Scientist: How does this minibinder sit on its target, an AMED_5909 family protein from Actinokineospora?

Target: MKKVKEPRTLAEAHELLSPLCPGQDRPLAERLAFYRRSVQVYERIAEIDRAHHHEALYWVGRERAKAEEIEGRIRQQREVSGRVDSAG

Starting binder: DEFFKSYAAIKKAKSKEEIEAALKEFKEYAERELAQAKAEGDEEEVDFIKGGFNVEYWHLTEAAKKKLAQ

Predicted structure:
Amino acid sequence: MKKVKEPRTLAEAHELLSPLCPGQDRPLAERLAFYRRSVQVYERIAEIDRAHHHEALYWVGRERAKAEEIEGRIRQQREVSGRVDSAG
Amino acid sequence: DEFFKSYAAIKKAKSKEEIEAALKEFKEYAERELAQAKAEGDEEEVDFIKGGFNVEYWHLTEAAKKKLAQ
């Protein structure tokens, strides 16, 4: 029971993911990987936890939006680096 | 991520006071974010953000109730 395998409920997904979330000081790539993984976790919950189907879909959207924000920040960093890469 | 940070704090808490502190910290964070959004004047953005914080806070309170009841 206490062995965490794959979460089967929304609450178990929160329990799995909450200690794994990287801090704001971690590289953007690491933070993006976390949110892409969390999207997959909540998508699975939406499929199997019928009692909380619509709630799980909210969390899918939340995590997807965070991943998209980080993707945008990475893109902007690449544009800045492209402009200053000859300054050296 | 403030939700996951607060959720983890509640699950690790060893006292009612630690649980209440985690909830208070999240609520204060949400209030600051809402105040900033209101200052920017986008009413649809404010409503969206408020809805999300309400959902998140509810899930934190459910985790807190389960931790206290054990």

Colleague: Its first helix lays Phe3, Phe4 and Tyr7 across a target surface that includes His14, Ser18, Phe34 and Trp59. Its third helix meets target Tyr58 and Trp59, while binder Asp1 and Glu56 form salt bridges with target Arg62. All structures and outcomes here are computed predictions, untested by experiment.

Scientist: Tell me whether giving the binder valine in place of Asp1 and histidine in place of Phe3 affects binding.

Colleague: It seems to: predicted binding weakens sharply, leaving no reliable placement. Valine cannot reproduce Asp1's salt bridge or its hydrogen bond to target Tyr35, and histidine is more polar than the ring that lay against target His14 and Trp59. Either could be responsible.

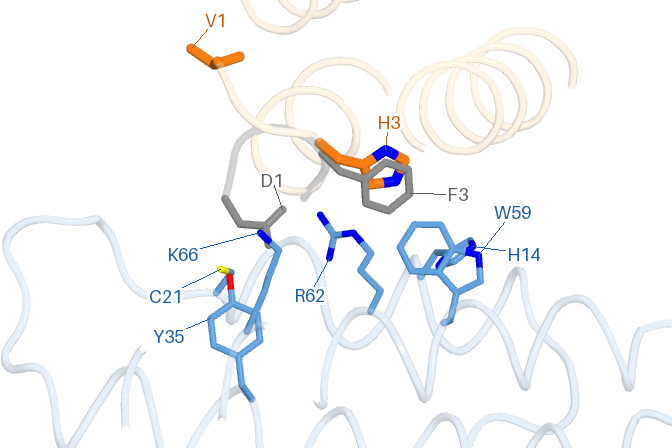
Binder Val1 and His3 overlaid on the earlier pose near target His14, Tyr35, Trp59 and Arg62, with old side chains gray, new ones orange and target residues blue. In every panel, a dashed line is a polar contact in that particular model; some don't hold up in repeat predictions, and the text doesn't count them.

Scientist: Determine whether binding rises with tyrosine in place of Asp1 and glutamate in place of Lys11.

Colleague: No, it is predicted to fall steeply, and the pose is uncertain. Asp1's charge goes again, and Lys11's salt bridge to target Glu15 gives way to probable repulsion between acids.

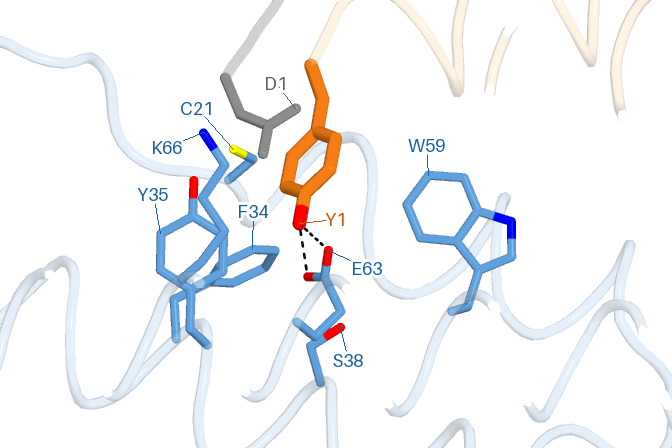
Binder Tyr1 with target Cys21, Phe34, Tyr35 and Glu63.

Scientist: With threonine in place of Gly52 and alanine in place of Val55, does the binder attach better?

Colleague: No, it is modelled to attach less well. Thr52, like the glycine backbone, hydrogen-bonds to target Tyr58, but Ala55 loses valine's contact with that residue. Binder Glu56 also sits less snugly against target Arg62. These losses may outweigh a new salt bridge from binder Lys66 to target Glu15.

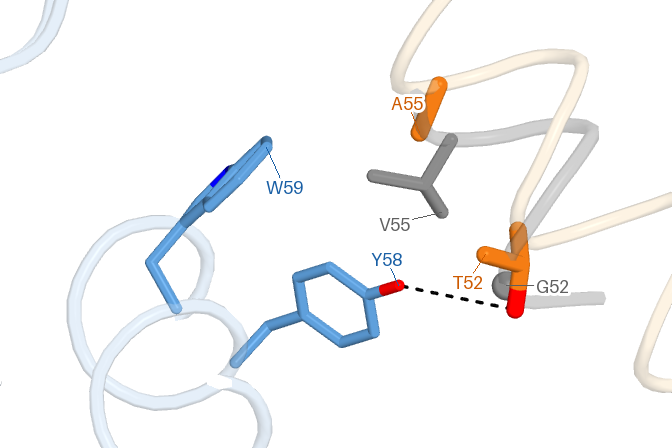
Binder Thr52 and Ala55 with target Tyr58 and Trp59.

Scientist: With methionine in place of Phe3 and alanine in place of Gly52, does it bind more or less avidly?

Colleague: Far less avidly, the prediction suggests, with no settled arrangement. Flexible methionine may substitute poorly for a flat ring against target Trp59, though alanine's effect near target Tyr58 cannot be separated out.

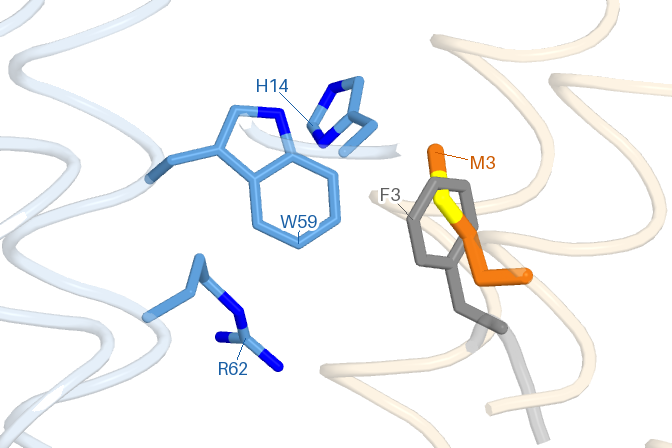
Binder Met3 with target His14, Trp59 and Arg62.

Scientist: How does a mutant with aspartate in place of Glu56 and alanine in place of binder Lys66 rank against the running best?

Colleague: Far below it in predicted binding, without a dependable pose. Aspartate keeps the charge but may be too short to span target Trp59 and Arg62. Lys66 only grazes target Ala11, although its removal could matter too.

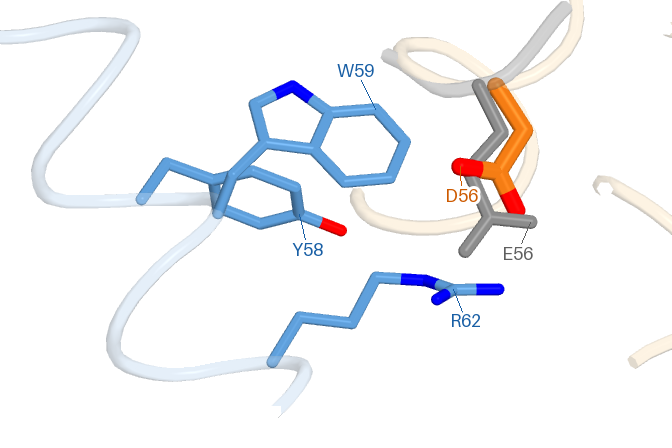
Binder Asp56 overlaid on the earlier pose, with target Tyr58, Trp59 and Arg62.

Scientist: Do isoleucine in place of Asp1 and tyrosine in place of Lys11 affect binding?

Colleague: They seem to: computed binding weakens greatly, and the placement is unclear. Neither newcomer is charged, so the salt bridges these positions made to target Arg62 and Glu15 cannot form.

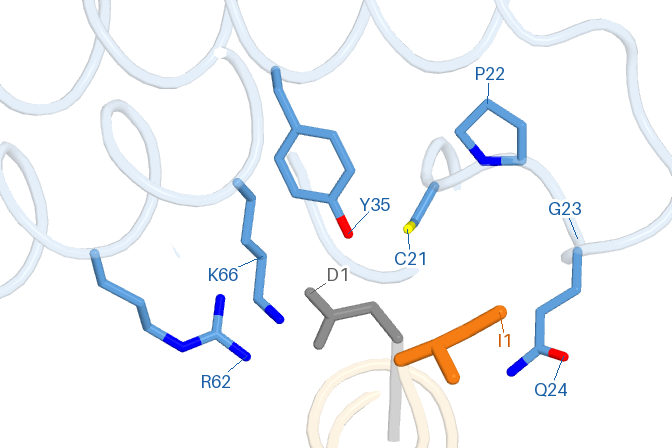
Binder Ile1 overlaid on the earlier pose, with target Cys21, Tyr35 and Arg62.

Scientist: Does binding rise with tyrosine in place of Phe3 and arginine in place of Glu56?

Colleague: No, it falls heavily in the prediction, with no convincing fit. Arginine probably repels target Arg62, which glutamate attracted, while tyrosine's hydroxyl may sit awkwardly by target His14 and Trp59.

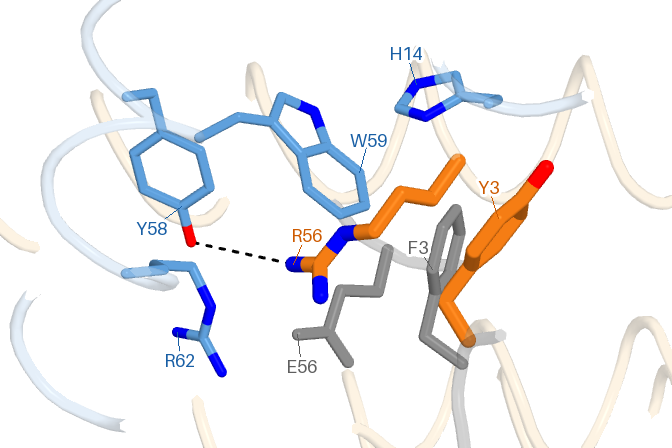
Binder Arg56 and Tyr3 with target His14, Tyr58, Trp59 and Arg62.

Scientist: Could you say whether it attaches better with methionine in place of Phe3 and phenylalanine in place of Val55?

Colleague: No, it is expected to attach much less well, and its position is unresolved. The ring at position 3 is missing again, and phenylalanine might crowd target Tyr58 where valine fitted.

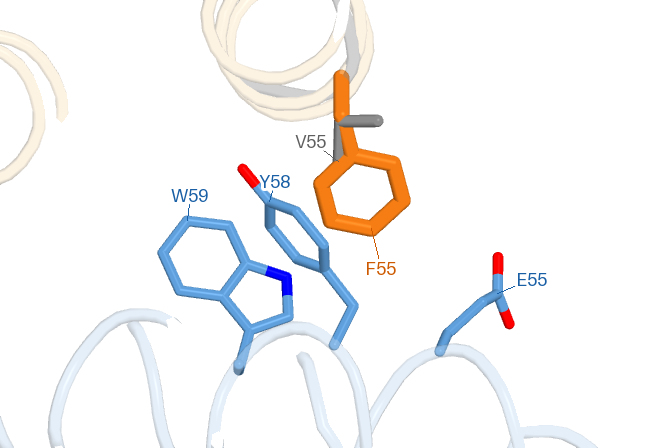
Binder Phe55 overlaid on the earlier pose, with target Glu55, Tyr58 and Trp59.

Scientist: Is binding more or less avid with tryptophan in place of Phe3 and arginine in place of Glu56?

Colleague: Much less avid, as modelled, with no trustworthy pose. Tryptophan may be too bulky beside target Trp59, but reversing the charge facing target Arg62 could suffice alone.

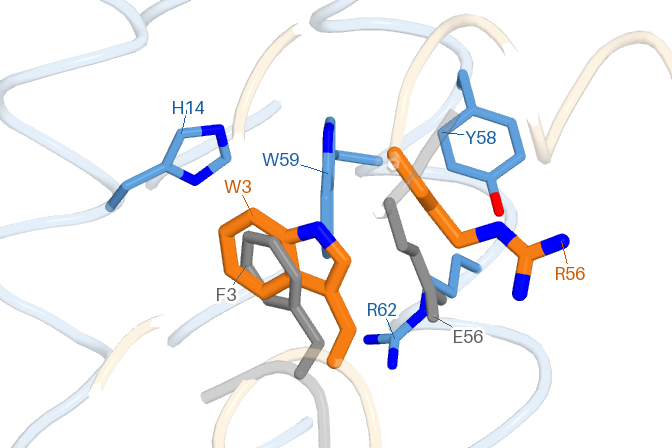
Binder Arg56 and Trp3 with target His14, Tyr58, Trp59 and Arg62.

Scientist: Where does the mutant with aspartate in place of Tyr7 and methionine in place of Val55 rank?

Colleague: Below the running best in predicted binding. Asp7 hydrogen-bonds to target Ser18 but gives up tyrosine's cover of target His14 and Glu15. Binder Lys11 loses its salt bridge, and Asp1 and Ala8 lose some packing. Met55 reaches target Glu55 as well as Tyr58, and binder Lys66 pairs with target Glu15, apparently without compensating.

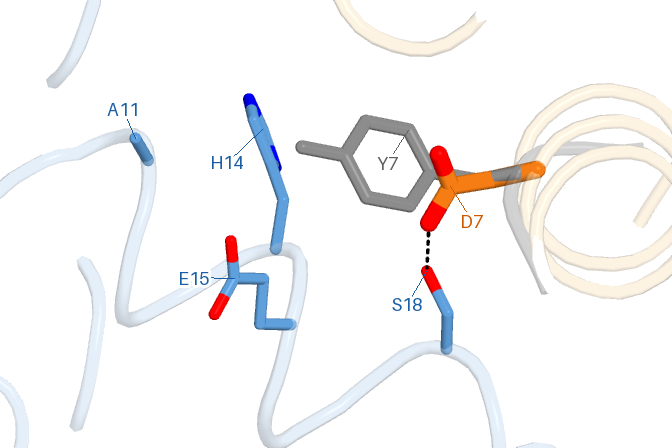
Binder Asp7 with target Ala11, His14, Glu15 and Ser18.

Scientist: Tell me whether tyrosine in place of Glu56 and phenylalanine in place of Trp58 affect binding.

Colleague: They appear to: modelled binding weakens severely, with no clear docking position. Binder Trp58 only brushes target Glu55, so losing the salt bridge to target Arg62 seems the likelier cause.

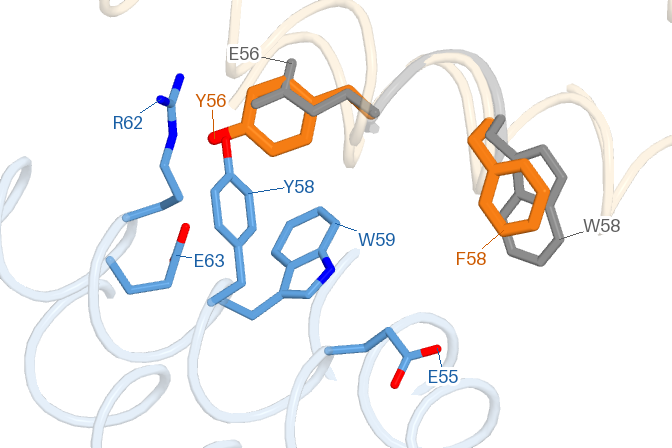
Binder Tyr56 and Phe58 with target Glu55, Tyr58, Trp59 and Arg62.

Scientist: Determine whether binding rises with isoleucine in place of Phe4 and lysine in place of Ala8.

Colleague: No, a large fall is predicted, and the fit becomes doubtful. Phe4 nestles among target Leu17, Ser18, Cys21, Phe34 and Glu63, a space branched isoleucine may fill poorly. Lysine could also crowd target Ser18, where alanine rested.

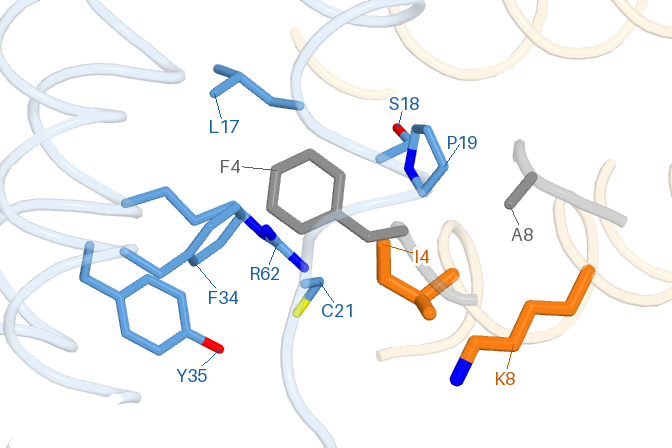
Binder Ile4 and Lys8 with target Leu17, Ser18, Cys21 and Phe34.

Scientist: Does it attach better with serine in place of both Gly52 and His59?

Colleague: Yes, it is predicted to attach far better, and this mutant becomes the running best. Ser52 rests against target Tyr58, where glycine made a backbone hydrogen bond. Ser59 merely skims target His14 and Glu55, whereas histidine touched target Leu10 and Trp59 and hydrogen-bonded to His14. Binder Lys66 pairs with target Glu15, but it did so in losing mutants too. The contacts don't readily explain the gain; perhaps a smaller residue 59 lets the helix settle.

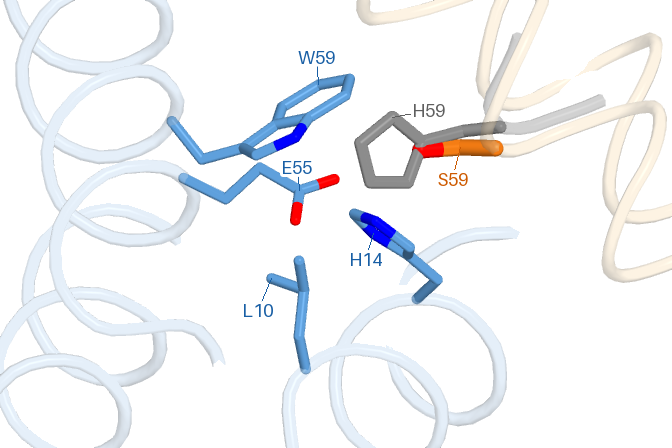
Binder Ser59 with target Leu10, His14, Glu55 and Trp59.

Scientist: Keeping both serines, does it bind more or less avidly with tyrosine in place of Glu56 and lysine in place of Trp58?

Colleague: Far less avidly, by prediction, and it cannot be placed reliably. In the running best, Glu56 hydrogen-bonds to target Tyr58 besides meeting Trp59 and Arg62, a network tyrosine probably disrupts. Lys58 may contribute too.

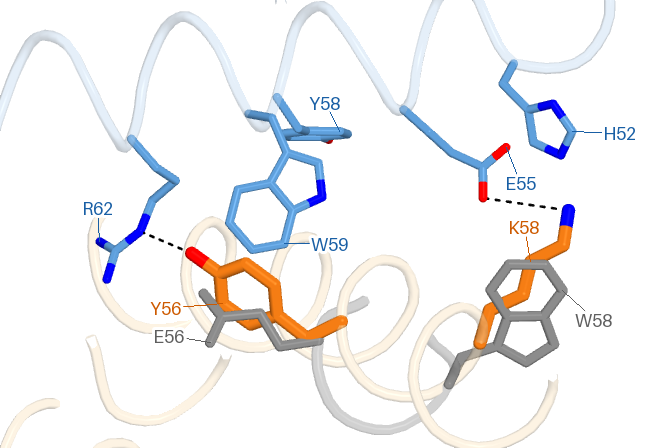
Binder Tyr56 and Lys58 with target Glu55, Tyr58, Trp59 and Arg62.

Scientist: How does histidine in place of Phe4, with leucine in place of Ser59, rank?

Colleague: Far below the running best in computed binding, with the pose in doubt. Polar histidine may suit target Leu17 and Phe34 poorly, and leucine returns bulk to the position near target His14.

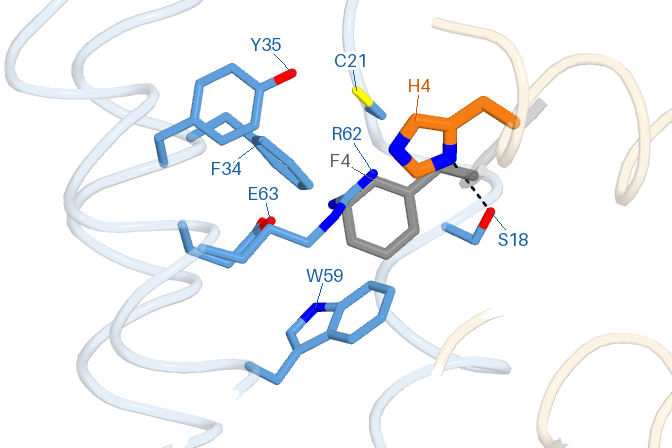
Binder His4 with target Ser18, Cys21, Phe34 and Glu63.

Scientist: Do leucine in place of Lys11 and arginine in place of Lys12 affect binding?

Colleague: They seem to: predicted binding improves, so both replacements are kept. Leu11 still lies against target Glu15 without lysine's salt bridge, which may be dispensable now that binder Lys66 supplies one. Neither residue at position 12 holds a steady target contact, and the source of the gain is unclear.

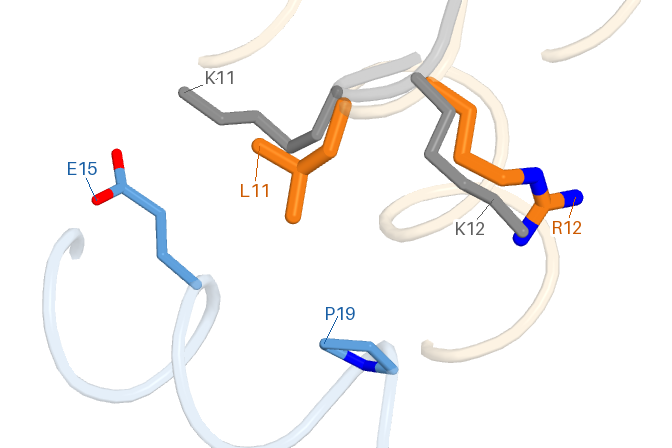
Binder Leu11 and Arg12 with target Glu15 and Pro19.

Scientist: Which design is best overall?

Colleague: The one carrying Leu11, Arg12, Ser52 and Ser59. It has a confidently modelled interface and is predicted to bind far better than the start.

Final binder: DEFFKSYAAILRAKSKEEIEAALKEFKEYAERELAQAKAEGDEEEVDFIKGSFNVEYWSLTEAAKKKLAQ

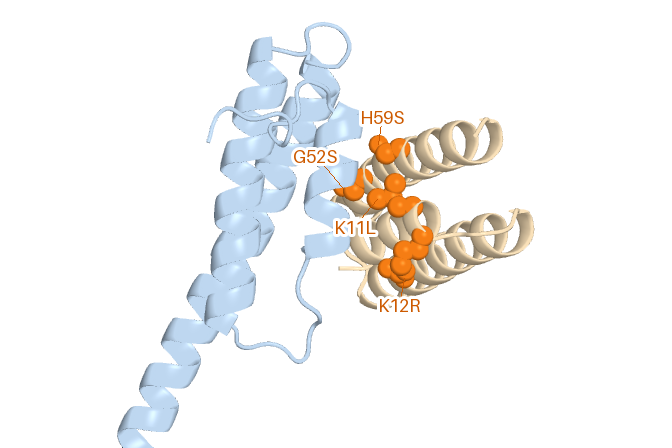
The final complex, with the target pale blue, the binder pale orange and its changed side chains, Leu11, Arg12, Ser52 and Ser59, as orange spheres.

Scientist: What does this target want from a binder?

Colleague: The replacements come in pairs, so individual preferences are inferred. The predictions favor an aromatic face on the first helix: Phe3 against target His14 and Trp59, Phe4 by target Leu17 and Phe34, and Tyr7 over target His14 and Glu15, with small Ala8 alongside. They also favor the acids Asp1 and Glu56 around target Arg62, Val55 against target Tyr58, and binder Lys66 near target Glu15. Small serines at binder positions 52 and 59 are favored together, as is Leu11 with Arg12. They argue against exchanging those aromatic rings, removing either acid, shortening Glu56 or making it positive, and possibly against bulk at position 59.